The target is a Rho termination factor domain-containing protein from Staphylococcus.

Target sequence: MKLYEVVERFKDGQDDNYLYEVGALYPRPDYKPSEARIKELETDNNRRNIVAIVEVDLTTYKVAELKDIAEQYDVEVDSSMKKAELIKAIEGVA

Starting nanobody binder, numbered sequentially: QVQLQESGGGLVQPGGSLRLSCAASGFTLSDYQMYWVRQAPEKGLEWVSTINKDGSTTYYKDSVKGRFTVSRDNAKNTLYLQMNSLKPEDAAQYYCAKGGPLEAILRGDTDSRGQGTQVTVSS

Co-folded model of the target and the binder:
Amino acid sequence: MKLYEVVERFKDGQDDNYLYEVGALYPRPDYKPSEARIKELETDNNRRNIVAIVEVDLTTYKVAELKDIAEQYDVEVDSSMKKAELIKAIEGVA
Amino acid sequence: QVQLQESGGGLVQPGGSLRLSCAASGFTLSDYQMYWVRQAPEKGLEWVSTINKDGSTTYYKDSVKGRFTVSRDNAKNTLYLQMNSLKPEDAAQYYCAKGGPLEAILRGDTDSRGQGTQVTVSS
């Protein structure tokens, strides 16, 4: 699943008003938004005229940070995984 | 060793302009998305802008959109922030930051940012 970085604080009315603070990852663990919702939040072509999320470039993250993300999202990893494999596992389709 | 050095800050009047520079060494700038963040006195760090690896996509905090422009010159390993129509609320220490988790940068981890440059806006 593709991850996004929250750049404007918002409550997600489609997810029981879950609060996303700036710097959080979208979507939260165990939530699967529609593609339409992602585009609504990722572009300023929306009711608020504000971009709320931007794509995450996980290649810029350290391996330890990627392992923390994998743990948060219940992605199975092992010690033999290289960075590219870890990123692929995190962004894998459910 | 990774280093980022911000420069170009100063004192301006409201409505004035400044251009900040961020010189990178010890890593290849084009491998990373980059951030500008700022900190006003007695406040936490605040996200200002993001720019992707090749500069084709830029994002801005709503309050600076239309006034600030982030850019990069990957051949010079340098990031820029053009700040126009400056307001008193823009006064802060400005930092550039190497890509990674924005949450960690905003929490104050210094591993991925420079020492900053001061922008002061006086009436």
């Amino acid at each position: 699943m593709k991850l996004y970085e929250v750049v404007e604080r918002f409550k997600d009315g489609q997810d029981d008003n879950y609060l996303y603070e700036v710097g959080a990852l979208y979507p939260r663990p165990d939530y699967k938004p529609s593609e339409a919702r992602i585009k609504e939040l990722e572009t300023d072509n929306n009711r608020r005229n504000i971009v709320a999320i931007v794509e995450v470039d996980l290649t810029t993250y350290k391996v330890a940070e990627l392992k923390d993300i994998a743990e948060q999202y219940d992605v199975e990893v092992d010690s033999s995984m290289k960075k590219a494999e870890l990123i692929k596992a995190i962004e894998g389709v459910a | 060793q990774v280093q980022l050095q911000e420069s170009g800050g100063g004192l301006v009047q409201p409505g004035g302009s400044l251009r900040l520079s961020c010189a990178a060494s010890g890593f290849t700038l084009s491998d990373y998305q980059m951030y500008w963040v700022r900190q006003a006195p007695e406040k936490g760090l605040e996200w200002v802008s993001t720019i992707n690896k090749d500069g084709s996509t830029t994002y801005y905090k709503d309050s600076v959109k239309g006034r600030f422009t982030v850019s990069r010159d990957n051949a010079k390993n340098t990031l820029y922030l053009q700040m126009n129509s400056l307001k008193p609320e823009d006064a802060a220490q400005y930092y550039c930051a190497k890509g990674g988790p924005l949450e960690a940068i905003l929490r104050g981890d210094t591993d991925s940012r420079g020492q900053g440059t001061q922008v002061t806006v006086s009436s």

All structures and binding effects described here are computed predictions, not measurements.

## Design 1

The binder's Gln33, in loop CDR1, grazes target Glu5, Glu55, Asp57 and Thr60, while Asp111, in CDR3, salt-bridges target Lys62. Does changing glutamine 33 to arginine and aspartate 111 to glutamate weaken or strengthen association?

Result: It strengthens predicted association, and this design becomes the baseline. Arg33 salt-bridges target Glu5 and hydrogen-bonds to Glu55's backbone, while Glu111 keeps the Lys62 bridge. Positive charge plausibly suits this acidic patch, though neither change is tested alone.

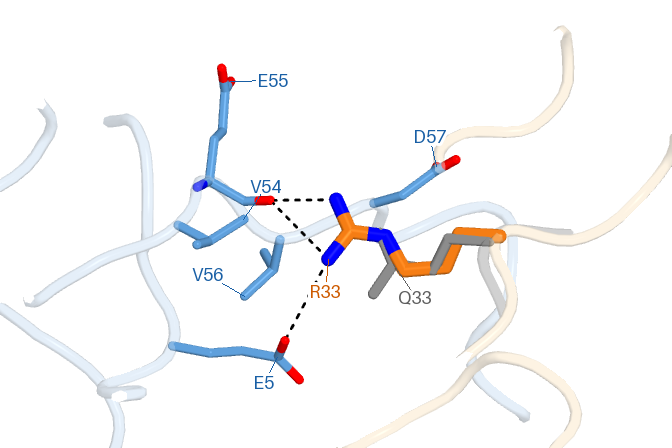
Glutamine 33 to arginine near target Glu5 and Glu55, with the old side chain gray, the new orange and target residues blue. These views use one predicted model apiece and draw its polar contacts as dashes; the text goes by what most predictions agree on, which may be fewer bonds.

## Design 2

In CDR3, the Gly100 and Leu102 backbones hydrogen-bond to target Thr60 and Glu5 respectively, and Leu102 rests against Glu5 and Gly23. What happens to binding on changing glycine 100 to alanine and leucine 102 to phenylalanine?

Result: Predicted binding drops sharply, and no reliable pose emerges. Added bulk may crowd the loop.

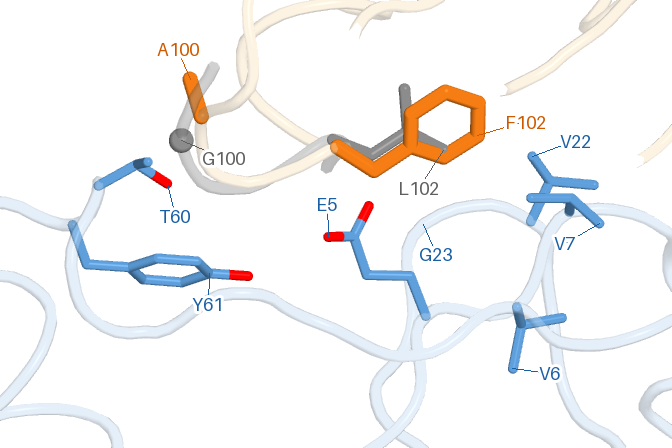
Glycine 100 to alanine and leucine 102 to phenylalanine, near target Thr60 and Glu5.

## Design 3

In CDR1, Tyr32 lies against target Thr60 and Tyr35 hydrogen-bonds to target Glu5. How does changing tyrosine 32 to phenylalanine and tyrosine 35 to asparagine affect affinity?

Result: It greatly lowers predicted affinity. Phe32 touches target Thr59 and Thr60, but Asn35 seems too short to reach Glu5. Contacts rearrange elsewhere, with binder Lys53 losing its salt bridge to target Asp57.

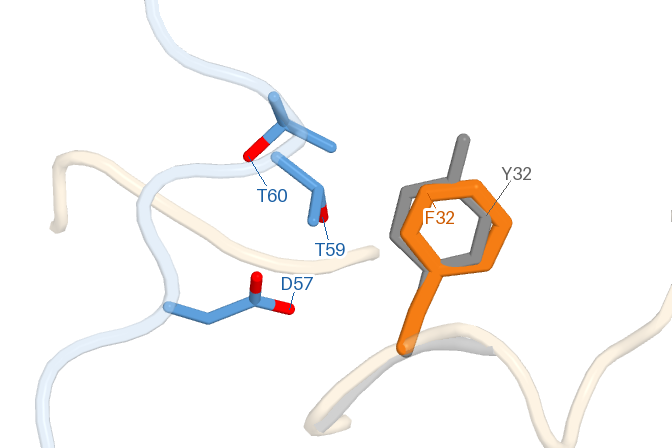
Tyrosine 32 to phenylalanine near target Thr59 and Thr60, with the old binder overlaid on the new pose.

## Design 4

Lys53, in CDR2, salt-bridges target Asp57 and hydrogen-bonds to Thr59, while Pro101, in CDR3, contacts target Tyr61 and Glu65. Does changing lysine 53 to serine and proline 101 to phenylalanine give a stronger or weaker binder?

Result: A much weaker one is predicted, with no dependable pose. Losing lysine's polar contacts may contribute.

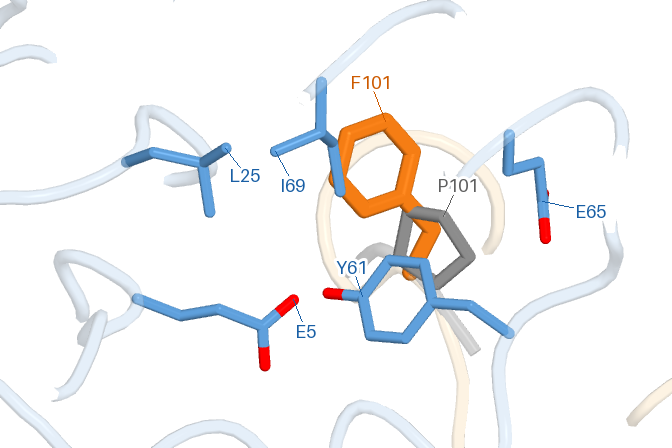
Proline 101 to phenylalanine near target Tyr61 and Glu65.

## Design 5

Binder Lys53 engages target Asp57 and Thr59, and Glu103, in CDR3, touches target Gly23. Does changing lysine 53 to leucine and glutamate 103 to asparagine help or harm binding?

Result: It harms predicted binding badly. The pose is uncertain, but leucine cannot replace lysine's charge, which may matter.

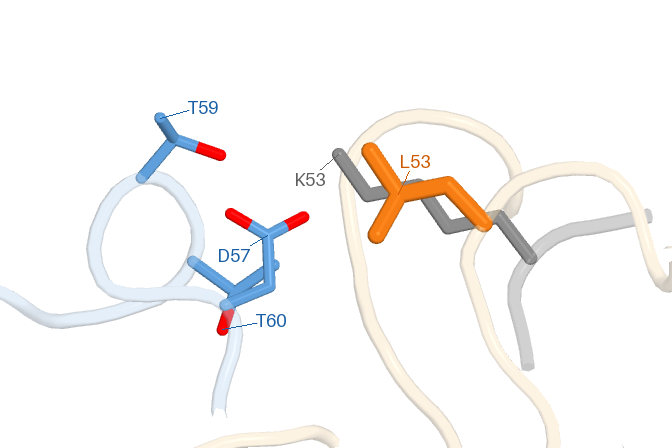
Lysine 53 to leucine near target Asp57 and Thr59.

## Design 6

Binder Gly100 bonds to target Thr60 through its backbone. Is binding diminished by changing glycine 100 to tyrosine?

Result: Yes, predicted binding is greatly diminished, and the binder cannot be placed reliably. The loop may need glycine's smallness or flexibility.

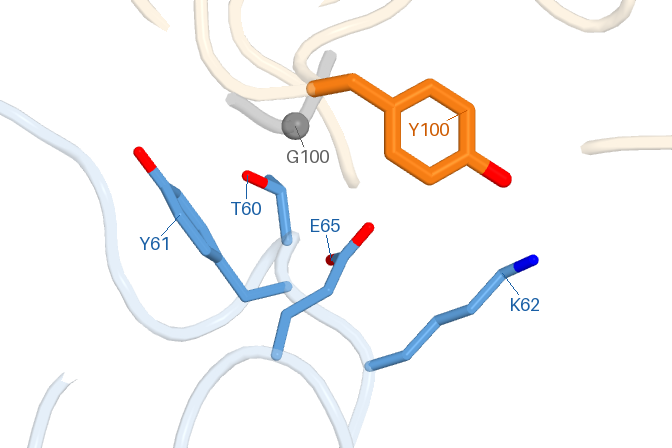
Glycine 100 to tyrosine near target Thr60 and Tyr61.

## Design 7

Binder Leu102 sits against target Glu5 and Gly23. Does changing leucine 102 to methionine weaken or strengthen association?

Result: It weakens modelled association severely, leaving the pose unresolved. Both residues are hydrophobic, so leucine's branched shape probably matters.

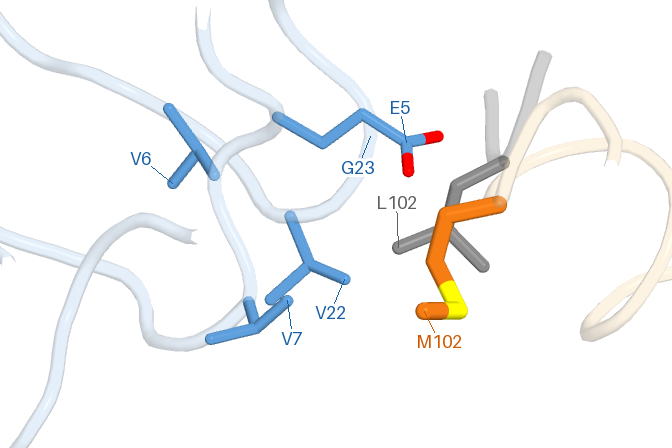
Leucine 102 to methionine near target Glu5 and Gly23.

## Design 8

Binder Lys53 reaches target Asp57 and Thr59. What happens to binding on changing lysine 53 to histidine?

Result: It is expected to fall steeply. His53 makes no lasting contact, probably because it is shorter and mostly uncharged.

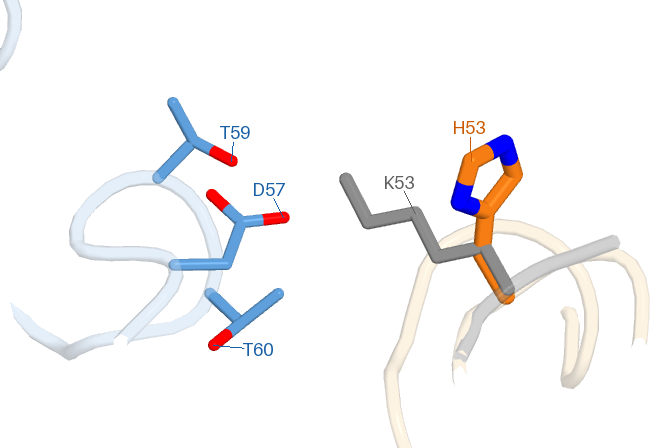
Lysine 53 to histidine near target Asp57 and Thr59.

## Design 9

Tyr59, in CDR2, covers target Val51 and Val54. How does changing tyrosine 59 to asparagine affect affinity?

Result: It lowers computed affinity. Asn59 keeps Val54 but loses Val51, suggesting that a small polar residue covers this hydrophobic patch less well.

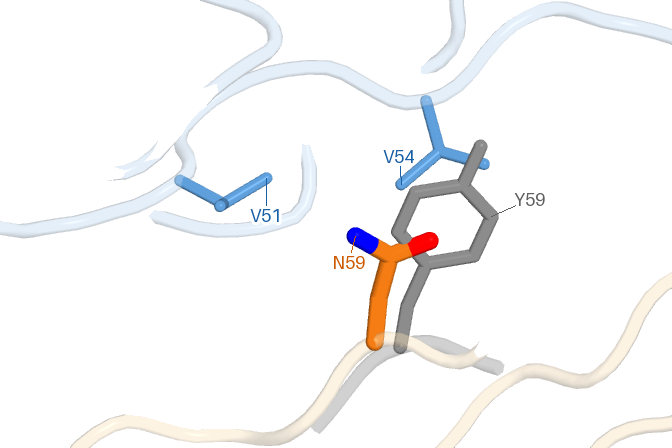
Tyrosine 59 to asparagine near target Val51 and Val54.

## Design 10

Binder Pro101 meets target Tyr61 and Glu65, and binder Glu103 meets target Gly23. Does changing proline 101 to aspartate and glutamate 103 to aspartate give a stronger or weaker binder?

Result: A far weaker one is predicted, without a trustworthy pose. Asp101 might repel target Glu65.

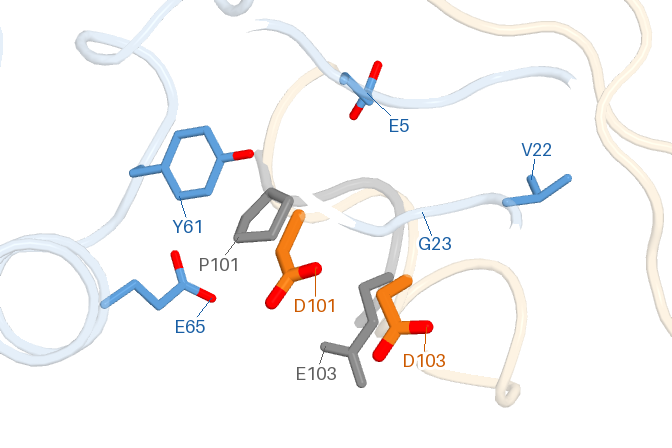
Proline 101 and glutamate 103 to aspartate, near target Glu65 and Gly23.

## Design 11

In CDR3, Gly100 bonds to target Thr60 and Leu106 touches target Val22. Does changing glycine 100 to leucine and leucine 106 to phenylalanine help or harm binding?

Result: It harms modelled binding greatly. Leu100 keeps the Thr60 bond and reaches target Val54 and Asp57, but the pose shifts, Phe106 loses steady contact and binder Arg33 trades its Glu5 bridge for Glu55. The larger residues may not fit the original arrangement.

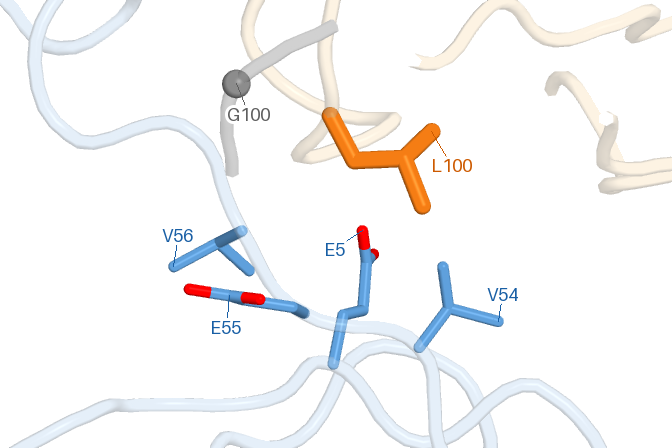
Glycine 100 to leucine near target Val54, with the old binder overlaid on the new pose.

## Design 12

Binder Lys53 pairs with target Asp57 and Thr59. Is binding diminished by changing lysine 53 to threonine?

Result: Yes, a large loss is predicted. Thr53 holds neither partner, probably lacking the reach and charge.

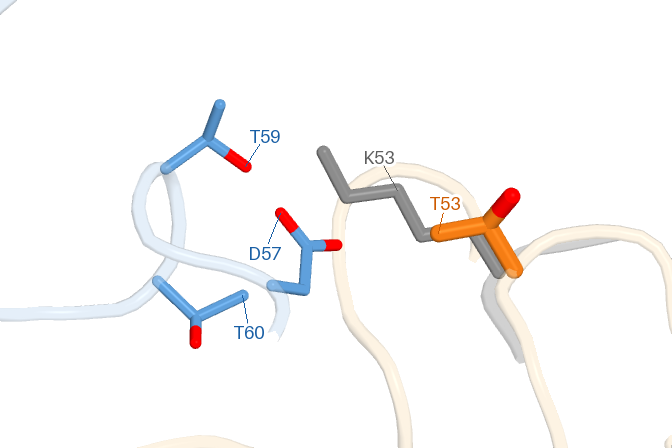
Lysine 53 to threonine near target Asp57 and Thr59.

## Design 13

Asp31, in CDR1, only brushes target Thr60, while binder Glu103 contacts target Gly23. Does changing aspartate 31 to glutamine and glutamate 103 to arginine weaken or strengthen association?

Result: It weakens predicted association sharply. With no settled pose, contacts cannot explain why.

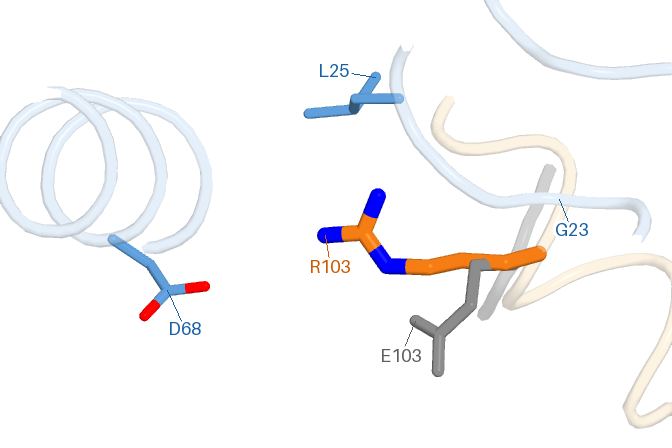
Glutamate 103 to arginine near target Gly23 and Asp68.

## Design 14

Binder Tyr32 rests on target Thr60, which Gly99, in CDR3, just grazes. What happens to binding on changing tyrosine 32 to arginine and glycine 99 to glutamine?

Result: Computed binding falls steeply, and the pose is unclear. Either change could disturb the fit around Thr60.

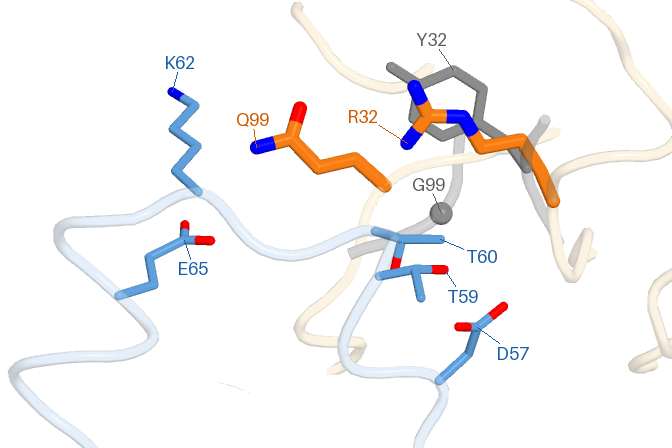
Tyrosine 32 to arginine and glycine 99 to glutamine, near target Thr60.

## Design 15

Binder Gly99 scarcely reaches target Thr60. How does changing glycine 99 to arginine affect affinity?

Result: It greatly lowers predicted affinity. Arg99 contacts target Thr60 and salt-bridges Glu65, but presses against positively charged Lys62, and binder Arg33 loses its Glu5 bridge. These costs apparently outweigh the gains.

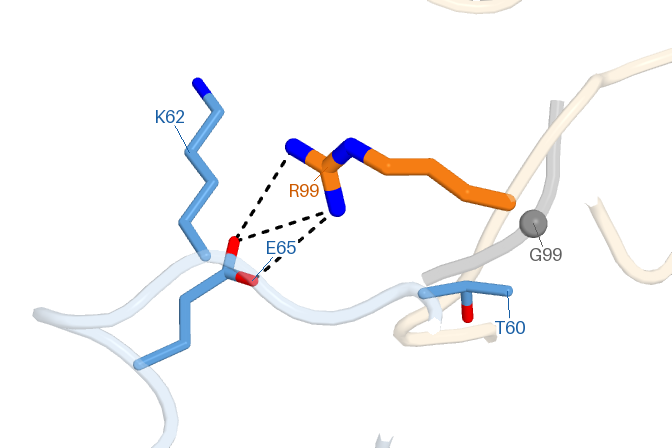
Glycine 99 to arginine near target Lys62 and Glu65.

## Design 16

Binder Tyr59 lies over target Val51 and Val54, and binder Glu103 against target Gly23. Does changing tyrosine 59 to tryptophan and glutamate 103 to threonine give a stronger or weaker binder?

Result: A much weaker one is expected. There is no reliable pose to suggest a cause.

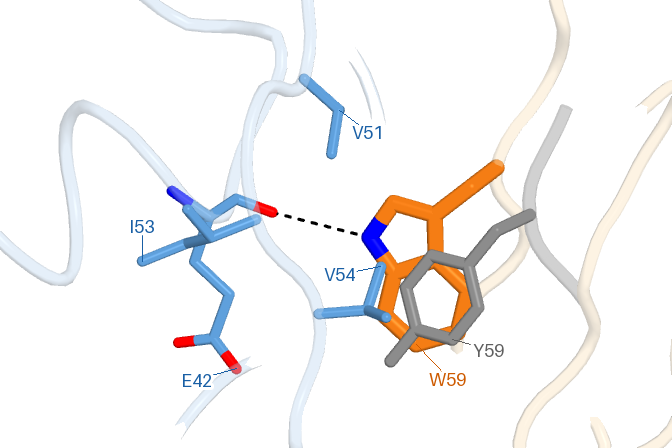
Tyrosine 59 to tryptophan near target Val51 and Val54.

## Design 17

Binder Arg33 holds target Glu5 and Glu55, and binder Leu102 contacts target Glu5 and Gly23. Does changing arginine 33 to lysine and leucine 102 to phenylalanine help or harm binding?

Result: It harms predicted binding severely, leaving the pose in doubt. Charge and hydrophobic character are preserved, so shape around Glu5 may be important.

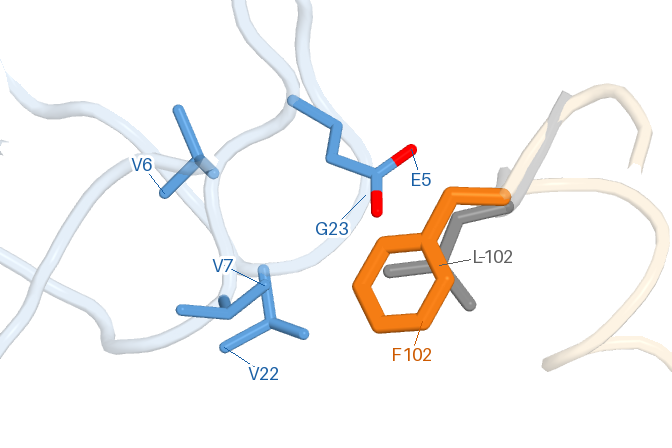
Leucine 102 to phenylalanine near target Glu5 and Gly23.

## Design 18

Binder Pro101 leans on target Tyr61 and Glu65. Is binding diminished by changing proline 101 to methionine?

Result: No, predicted binding is greatly enhanced, and this design becomes the baseline. Met101 keeps both contacts, reaches target Leu25 and makes a backbone hydrogen bond to Glu65, while binder Asp109 gains a salt bridge to target Lys62. Methionine probably helps through its longer hydrophobic side chain and the backbone NH that proline lacks.

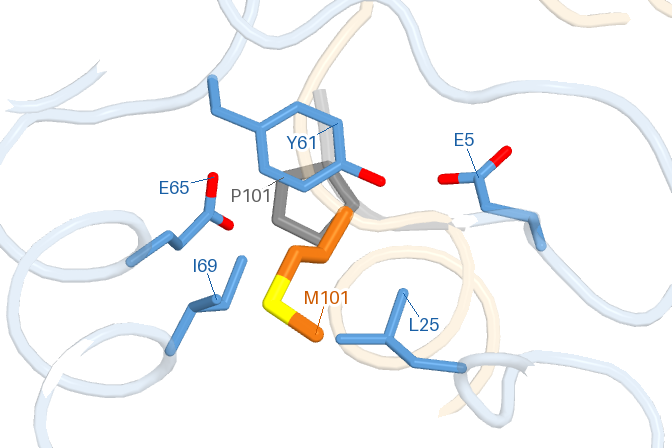
Proline 101 to methionine near target Leu25, Tyr61 and Glu65.

## Design 19

Binder Arg33 engages target Glu5 and Glu55, while binder Lys53 now only hydrogen-bonds to target Thr59. Does changing arginine 33 to phenylalanine and lysine 53 to asparagine weaken or strengthen association?

Result: It weakens modelled association greatly. Phe33 rests on target Glu55 and Val56, Asn53 finds no steady partner, and binder Met101 loses its Leu25 contact and Glu65 hydrogen bond. Packing apparently cannot replace the lost polar bonds.

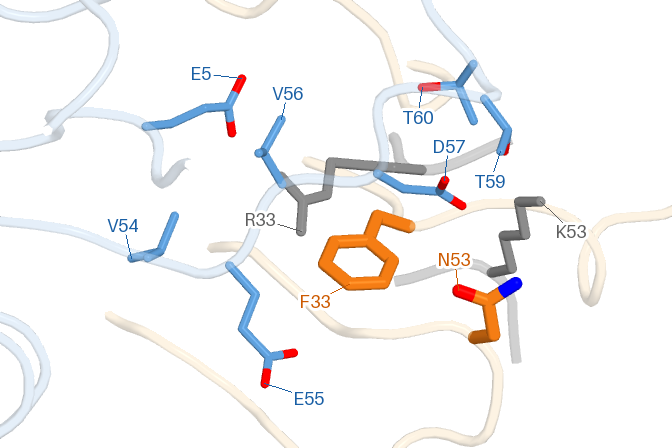
Arginine 33 to phenylalanine and lysine 53 to asparagine, near target Glu5, Glu55 and Thr59.

## What does this target want from a binder?

Design 18 is the best overall, with far better predicted binding than the start. It carries glutamine 33 to arginine, proline 101 to methionine and aspartate 111 to glutamate.

Final sequence: QVQLQESGGGLVQPGGSLRLSCAASGFTLSDYRMYWVRQAPEKGLEWVSTINKDGSTTYYKDSVKGRFTVSRDNAKNTLYLQMNSLKPEDAAQYYCAKGGMLEAILRGDTESRGQGTQVTVSS

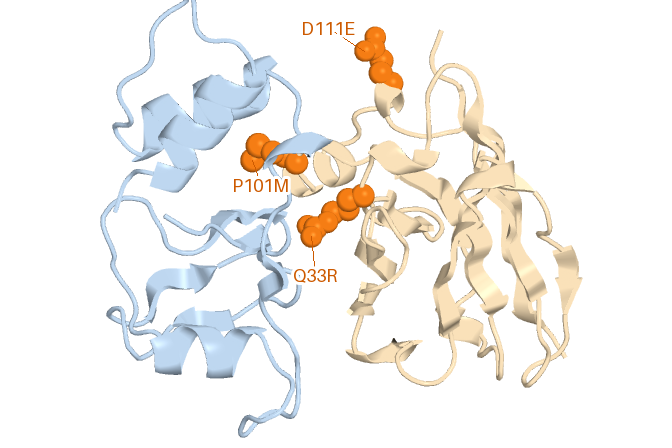
The final complex, with the target pale blue, the binder pale orange and changed side chains as orange spheres.

The predictions favor surrounding target Glu5 with a positive Arg33, a hydrogen-bonding Tyr35 and a branched Leu102. They favor flexible, hydrophobic Met101 against target Leu25 and Tyr61, with its backbone free to bond to Glu65. They also prefer a long, charged Lys53 near target Asp57 and Thr59, and aromatic Tyr59 over target Val54. An acidic CDR3 residue, Asp109 in the final design, pairs with target Lys62.

The models argue against bulk at binder positions 99 and 100, shorter residues at 53, and even a conservative replacement at 102. Binder Glu103 seems safest left alone, though it is only ever changed alongside another residue.